Researcher: The starting design is a nanobody against an SRPBCC domain-containing protein.

The target sequence is: MKELFKTDNHLEPILIVDYEINANCNSVYHAWTELEVFKKWFCPTGFSIVQAEMDLKVGGYFRIHMKSPEGEIYPTKGEYILLDKPNRLVYRDSWDDNRENNEPIITEIIFESLGNKTLMKVYSSFATEKQKENVLSLGITDGWKMFFENLNRVFKEQV

The nanobody sequence is: QVQLVESVGGLVQPGDSLRLSCAASGPYVDTYGFAWFRQVPGKEREFVSHIGYGGSTYYADSVEGRFTISRDSAKRTVYLQMNTLAPEDTAAYYCAAAPVLPWLRPGEEAYVSWGQGTLVTVSS

This is the structural model for those sequences.
Amino acid sequence: MKELFKTDNHLEPILIVDYEINANCNSVYHAWTELEVFKKWFCPTGFSIVQAEMDLKVGGYFRIHMKSPEGEIYPTKGEYILLDKPNRLVYRDSWDDNRENNEPIITEIIFESLGNKTLMKVYSSFATEKQKENVLSLGITDGWKMFFENLNRVFKEQV
Amino acid sequence: QVQLVESVGGLVQPGDSLRLSCAASGPYVDTYGFAWFRQVPGKEREFVSHIGYGGSTYYADSVEGRFTISRDSAKRTVYLQMNTLAPEDTAAYYCAAAPVLPWLRPGEEAYVSWGQGTLVTVSS
């Protein structure tokens, strides 16, 4: 059993968010990798999903295009780099369009068992310190917290 | 739509303090992040400060230590406390709102709603 380190949130250029989910690791990993479950939580409160796809293999992509209440479209995609069920998931996070300044963020999730619960450790790796500062200024950590509150709600509602 | 209304700004002396407020309304407003930007005429808007859904804050280097952003979720109001004001702080100040996303792109394009702006003048 690996010991869990709480790493410094100032590791450059890396950001770490820890969050406890009220489900076992297999269930939490499934919620990231089964499209119909993923769609229930991988969206901000009040947004709708206008396009969703998932090709679950290394080199495959997920695509989640979201629409804000104001009507703005957020076309996100993730390219799967590593699928190590139920322990670890890595993907390259970017916009699913031809915009400039589309530097990807490498998102790594480690799922550590706490028995019937899971400690998710989410590592976001940035190309530059400036990219990290920019997403921090836009509330990346609060965004993850909102998504993970939604994820916990999915498991609560499945009782 | 989120709608934003800034308080009246002011004319102050160097070293003075001033507090701006921004009233926010609309569906899901409690889940949004908010920012202050400022603009000197003829220049591009510049980021001042951001406060997130969970209360996290971020400041431009030029104002860190002097300015404080805060929010009162019950009143749906965002504040910018500006201390130790200097003539270079003279600008139109804008309140802005953005959805909270873990990968939101940087810059003004992230913000989907903007206030009308309020002028702060610090005597030279």

How does it sit on the target?

Modeller: Every structure and outcome here, however plausible, is computed rather than measured. Numbering runs sequentially along each chain, without an antibody scheme. The binder's CDR3 loop lays Leu101, Pro102 and Trp103 into a largely aromatic patch that includes target Tyr74, Trp95, Trp144 and Phe147. CDR2 lies along the target's helices, hydrogen bonding to Ser137, Asp142 and Glu149, while CDR1 meets the target loops around Thr45 and Glu70. This design is our initial baseline, and a candidate takes its place only if predicted to bind better.

Researcher: What happens on changing histidine 50 to glutamine, in CDR2?

Modeller: Predicted binding stays about the same. Glutamine keeps histidine's hydrogen bond to the backbone of target Ser137 and its contact with Leu138, though some packing around those residues is lost. Either polar side chain seems able to do this job, and the baseline keeps histidine.

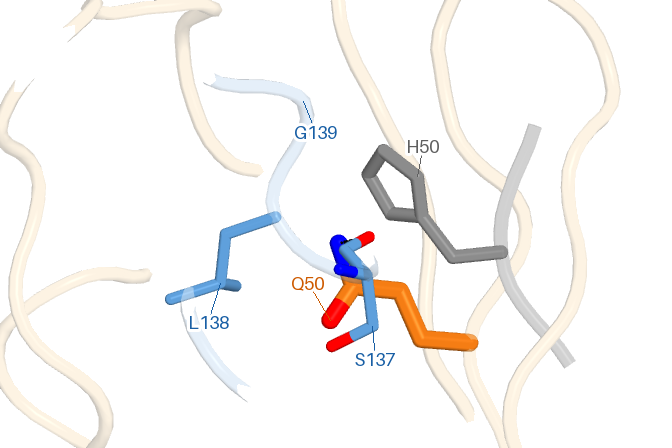
Histidine 50 to glutamine beside target Ser137, Leu138 and Gly139, with the old side chain gray, the new one orange and target residues blue. Here and below, any dashes link polar atoms that lie close in one sampled model; the description keeps to bonds found in a majority of the models.

Researcher: And alanine 110 to asparagine, in CDR3?

Modeller: The calculation has no real preference, so alanine stays. It rests against target Leu138, whereas asparagine only grazes Leu138 and Tyr74. Binder Arg105 gains hydrogen bonds to the target backbone at Asp93 and Glu103, but these bring no evident net benefit.

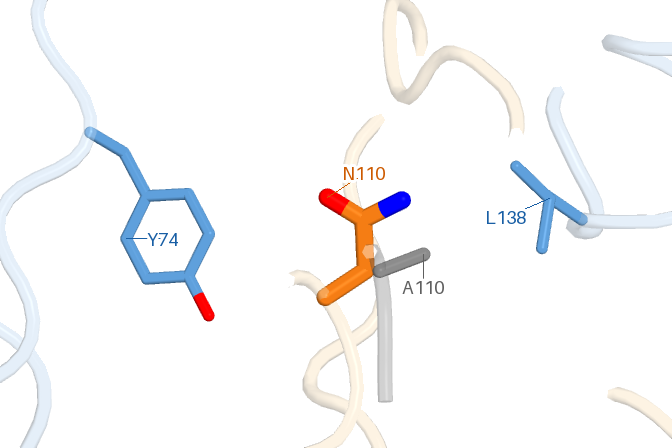
Alanine 110 to asparagine, with target Tyr74 and Leu138.

Researcher: What about serine 56 to tyrosine, in CDR2?

Modeller: This candidate is predicted to bind about as well as the baseline. Serine's hydrogen bond to target Asp142 gives way to tyrosine packing against Leu136. A polar contact is traded for a hydrophobic one, perhaps of similar worth, and the replacement is not kept.

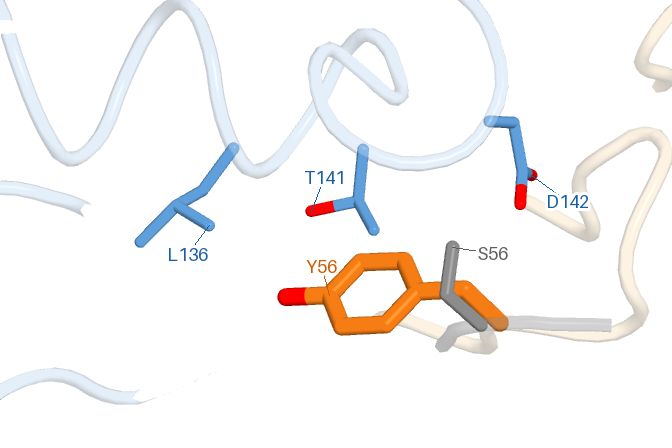
Serine 56 to tyrosine, with target Leu136, Thr141 and Asp142.

Researcher: How does tyrosine 28 to threonine fare, in CDR1?

Modeller: It is neither favored nor disfavored by the calculation. Tyrosine covers target Thr45, Gly46 and Pro69, while the smaller threonine reaches only Pro69. The ring's broader coverage therefore looks dispensable, although tyrosine remains in the baseline.

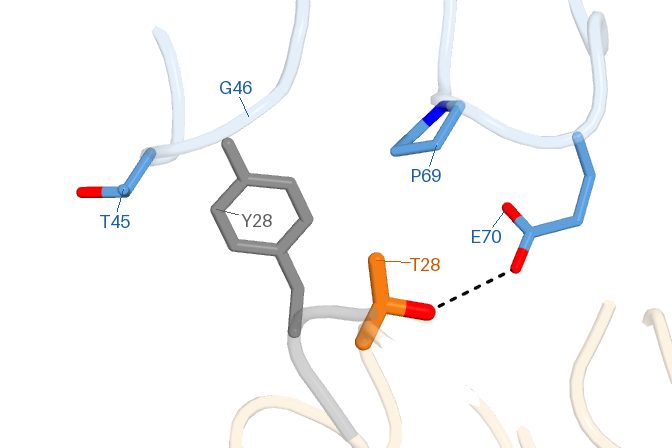
Tyrosine 28 to threonine, with target Thr45, Gly46, Pro69 and Glu70.

Researcher: What does proline 102 to leucine do, in CDR3?

Modeller: It is predicted to bind better, and becomes the baseline. Leucine retains proline's contacts with target Gly143, Trp144 and Phe147 and also reaches Phe42. Its binder neighbors adjust: Leu101 gains target Phe47, Pro99 loses Tyr74, and Trp103 loses Met66 and Phe147. A likely reading is that the longer, branched side chain fills this hydrophobic pocket more completely.

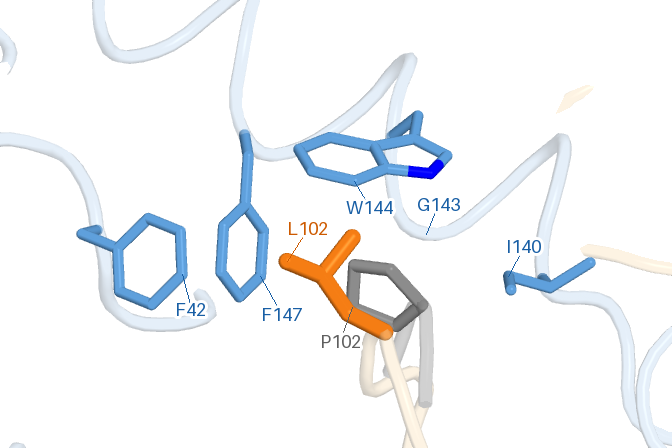
Proline 102 to leucine, with target Phe42, Gly143, Trp144 and Phe147.

Researcher: Next to it, what about tryptophan 103 to lysine?

Modeller: Computed binding hardly moves. In this baseline, tryptophan lies against target Trp95 and Ile105. Lysine still touches Trp95, forms a salt bridge with Asp93 and hydrogen bonds to the Ser94 backbone. Those polar interactions may compensate for the missing ring, suggesting that the site accepts either chemistry. Tryptophan is retained.

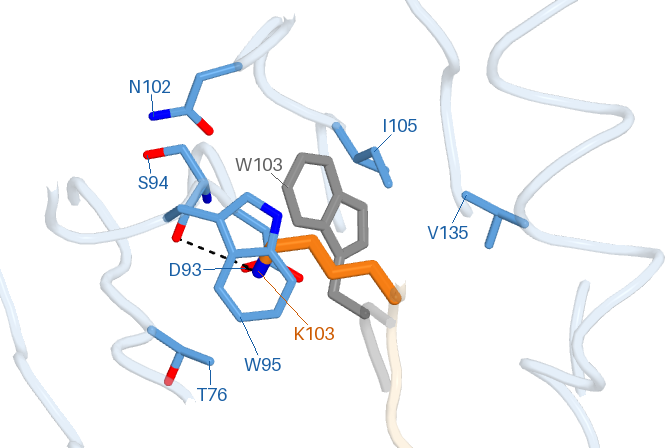
Tryptophan 103 to lysine, with target Asp93, Ser94, Trp95 and Ile105.

Researcher: And leucine 104 to tyrosine, in the same loop?

Modeller: The calculation strongly favors it, and it joins Leu102 in the baseline. Leucine touches target Leu138. Tyrosine instead lies against Asn101, Gln131 and Asn134, and its backbone hydrogen bonds to Trp95. Binder Arg105 gains a backbone hydrogen bond to target Asn134 and contact with Leu138, while binder Trp103 regains Met66. A ring with a polar tip plausibly suits these amide side chains, and the benefit may also come from how the surrounding loop settles.

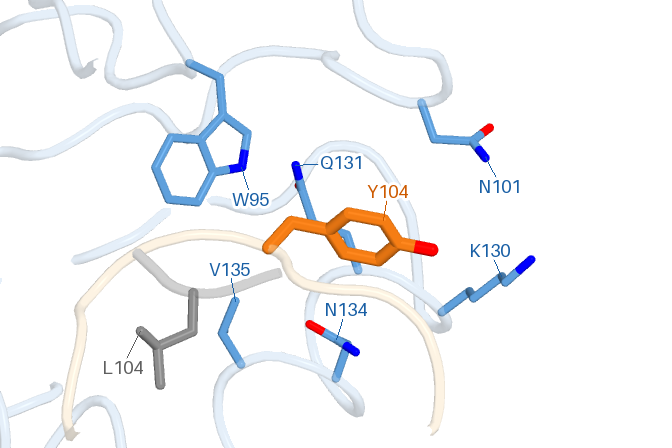
Leucine 104 to tyrosine, with the old binder laid onto the new pose, near target Trp95, Asn101, Gln131 and Asn134.

Researcher: What follows from leucine 101 to glycine, also in CDR3?

Modeller: Predicted binding is far worse, so leucine stays. It nestles among target Pro44, Phe47 and Tyr74. The glycine candidate cannot be placed reliably, so its contacts are unknown. Removing the side chain probably leaves a hydrophobic gap, and may also make the loop too flexible.

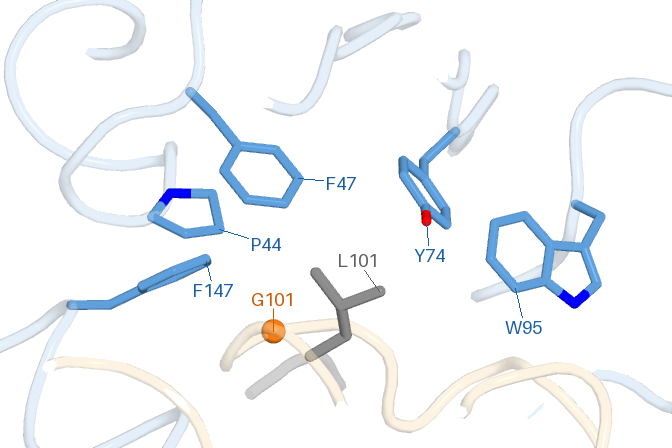
Leucine 101 to glycine, with target Pro44, Phe47 and Tyr74.

Researcher: How about its neighbor, valine 100 to glutamate?

Modeller: That replacement is favored by the calculation and carried forward. Valine contacts target Gly143 and Met146. Glutamate keeps Met146 but brings its negative charge close to Asp142, which would ordinarily repel it. Binder His50 also loses its hydrogen bond to target Ser137, and binder Leu101 loses target Phe47. The contacts do not explain this gain.

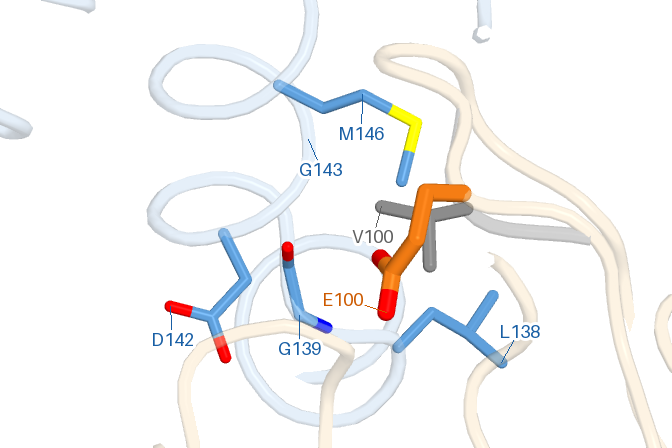
Valine 100 to glutamate, with target Asp142, Gly143 and Met146.

Researcher: In CDR2, what comes of tyrosine 53 to isoleucine?

Modeller: It is strongly disfavored by the calculation and set aside. Tyrosine lies against target Met146 and Glu149 and hydrogen bonds to Glu149. With isoleucine, no dependable binding arrangement emerges. It lacks both the ring's reach and the hydroxyl, and this candidate cannot tell us which matters more.

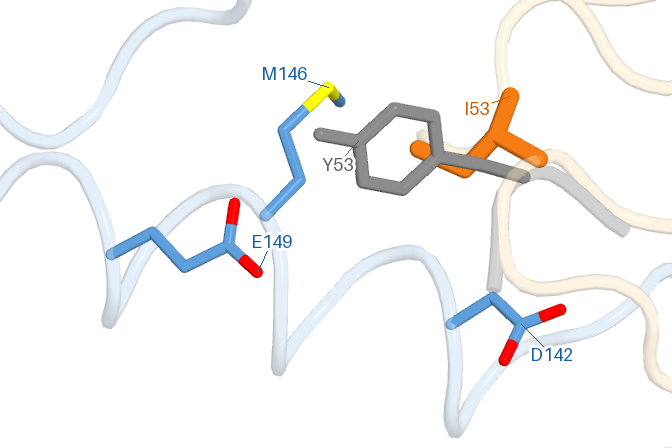
Tyrosine 53 to isoleucine, with target Asp142, Met146 and Glu149.

Researcher: Back in CDR3, what about leucine 102 to phenylalanine?

Modeller: This candidate is predicted to bind far worse. In the current baseline, leucine touches target Ile140, Gly143, Trp144 and Phe147. Phenylalanine keeps only Ile140, and binder Trp103 loses target Ser94 and Trp95, although binder Leu101 gains some packing. The rigid ring seems too bulky for the pocket, shifting the loop. Leucine remains.

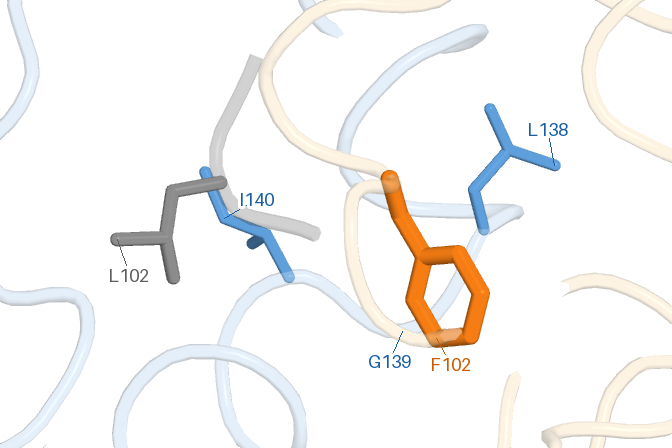
Leucine 102 to phenylalanine, with the old binder laid onto the new pose, near target Leu138, Gly139 and Ile140.

Researcher: And leucine 102 to proline, restoring the starting residue?

Modeller: The calculation heavily disfavors the reversal, so leucine stays. Proline still meets target Gly143, Trp144 and Phe147 but misses Ile140. Elsewhere, binder Trp103 loses target Ser94 and binder Arg105 loses Leu138, despite gains around target Ser137. These modest changes only partly explain so large a drop, and proline's backbone constraint may contribute. Leucine appears to offer the right reach without phenylalanine's bulk.

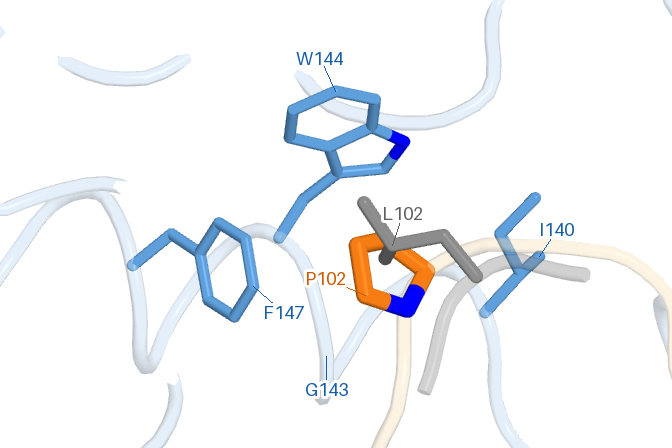
Leucine 102 to proline, with target Ile140, Gly143, Trp144 and Phe147.

Researcher: Further along CDR3, how does proline 106 to glutamate do?

Modeller: It is predicted to bind worse and is not adopted. Proline just brushes target Asn134, and glutamate just brushes Asn101, so direct contacts offer little explanation. Proline may help hold the loop's shape at this position.

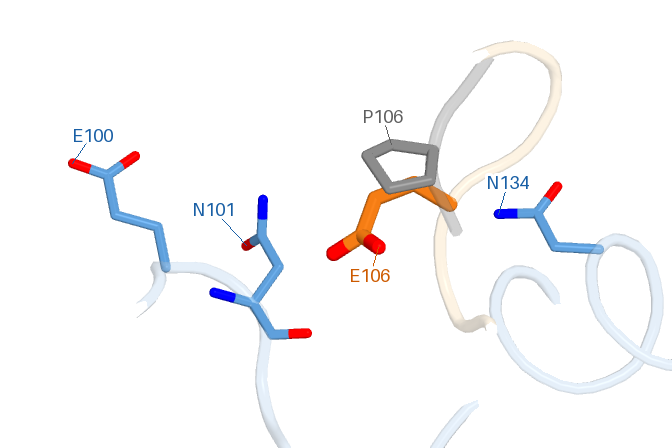
Proline 106 to glutamate, with target Glu100, Asn101 and Asn134.

Researcher: What happens with tyrosine 28 to arginine, in CDR1?

Modeller: Binding is predicted to be much worse, and tyrosine stays. Its ring spans target Thr45, Gly46 and Pro69, whereas the arginine candidate's placement is too uncertain to describe. Since threonine is tolerated in an earlier baseline, losing the ring is unlikely to be the whole cause. A long, charged side chain may be poorly suited to this uncharged patch.

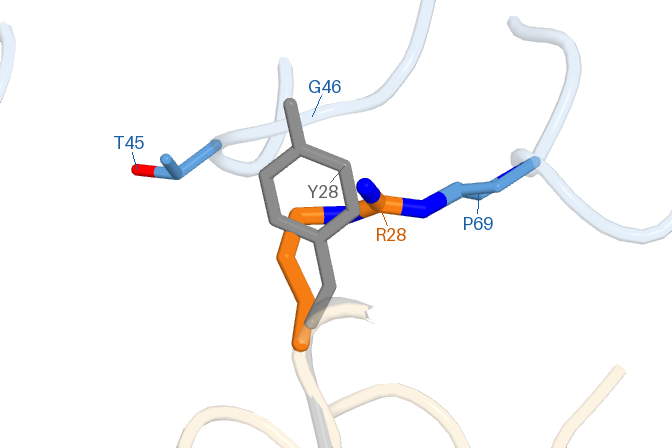
Tyrosine 28 to arginine, with target Thr45, Gly46 and Pro69.

Researcher: And tyrosine 28 to phenylalanine?

Modeller: The two come out roughly level in the calculation, leaving the baseline unchanged. Phenylalanine keeps target Gly46 and Pro69 while giving up Thr45, so the hydroxyl appears unnecessary. All the tolerated residues here are uncharged and touch Pro69.

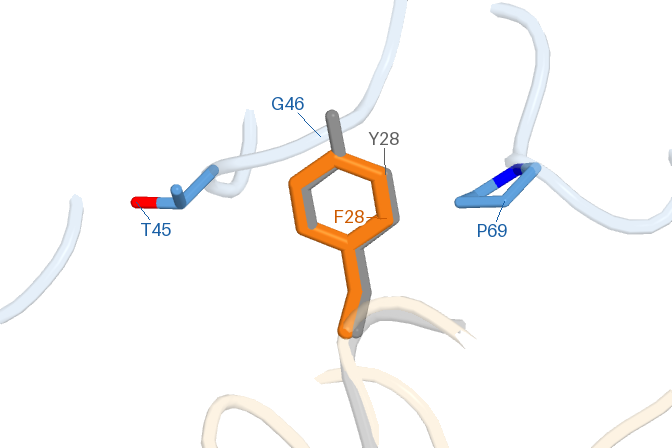
Tyrosine 28 to phenylalanine, with target Thr45, Gly46 and Pro69.

Researcher: What about tyrosine 58 to valine, in CDR2?

Modeller: That is sharply disfavored by the calculation. Both residues contact target Ser137, but only tyrosine hydrogen bonds to Glu133. Valine is short and has no side-chain donor, so losing that link to the helix is a plausible cause. The baseline keeps tyrosine.

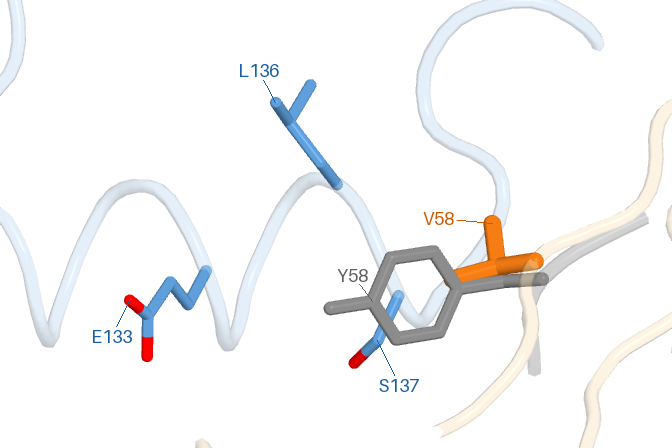
Tyrosine 58 to valine, with target Glu133, Leu136 and Ser137.

Researcher: How does arginine 105 to aspartate fare, in CDR3?

Modeller: It is predicted to bind worse, so arginine is retained. Arginine lies along target Trp95 and Leu138. Aspartate gives up that packing, keeps the backbone hydrogen bond to Asn134, and adds a hydrogen bond to Trp95 and a salt bridge with target Arg99. Meanwhile, binder Leu101 loses target Pro44, binder Leu102 loses Ile140, and binder Tyr104 loses its backbone bond to Trp95. The losses along the loop apparently outweigh the new polar contacts.

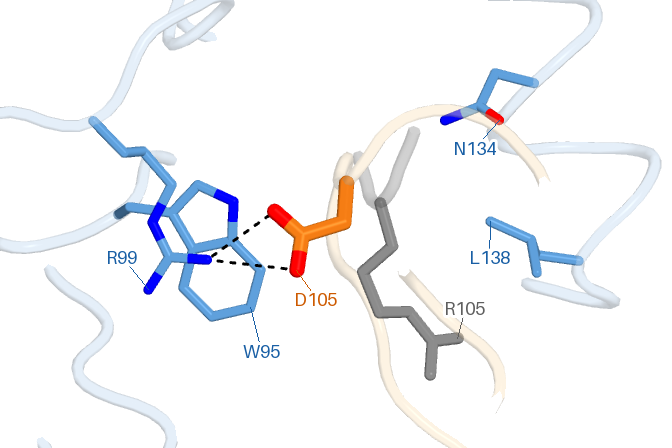
Arginine 105 to aspartate, with target Trp95, Arg99, Asn134 and Leu138.

Researcher: Which design comes out best overall?

Modeller: The one combining proline 102 to leucine, leucine 104 to tyrosine and valine 100 to glutamate. It is predicted to bind far better than the start, and its interface is modelled with confidence.

Its sequence is: QVQLVESVGGLVQPGDSLRLSCAASGPYVDTYGFAWFRQVPGKEREFVSHIGYGGSTYYADSVEGRFTISRDSAKRTVYLQMNTLAPEDTAAYYCAAAPELLWYRPGEEAYVSWGQGTLVTVSS

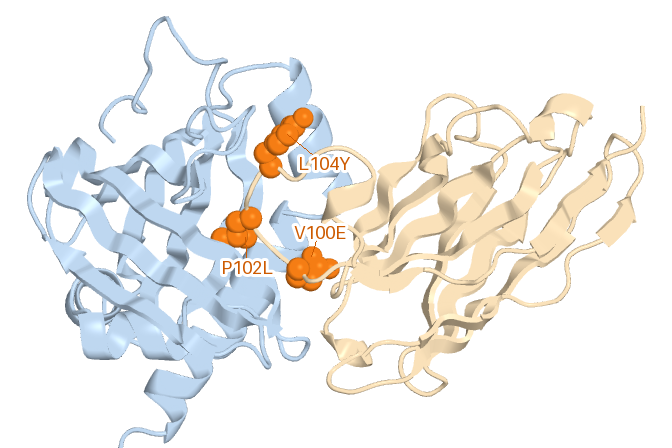
The whole final complex, with the target pale blue, the binder pale orange and the side chains that differ from the start as orange spheres.

Researcher: So what does this target want from a binder?

Modeller: The predictions favor a CDR3 that closely fits the aromatic patch, with leucine at binder position 101 against target Pro44 and Tyr74, and leucine at 102 beside Trp144 and Phe147. They favor tyrosine at 104 against the target's amide side chains, arginine over aspartate at 105, and proline over glutamate at 106. Glutamate is preferred to valine at 100, for unclear reasons. In CDR2, they favor tyrosines at 53 and 58, which reach target Glu149 and Glu133 with hydrogen bonds.

There is more latitude at binder positions 50, 56 and 110, at 28 among the uncharged residues tried, and at 103, where lysine can stand in for tryptophan in an earlier baseline. The predictions argue against glycine at 101, proline or phenylalanine at 102, shorter aliphatic residues at 53 and 58, and arginine at 28. They also suggest that a new salt bridge is a poor trade if it unsettles the packing of the loop around it.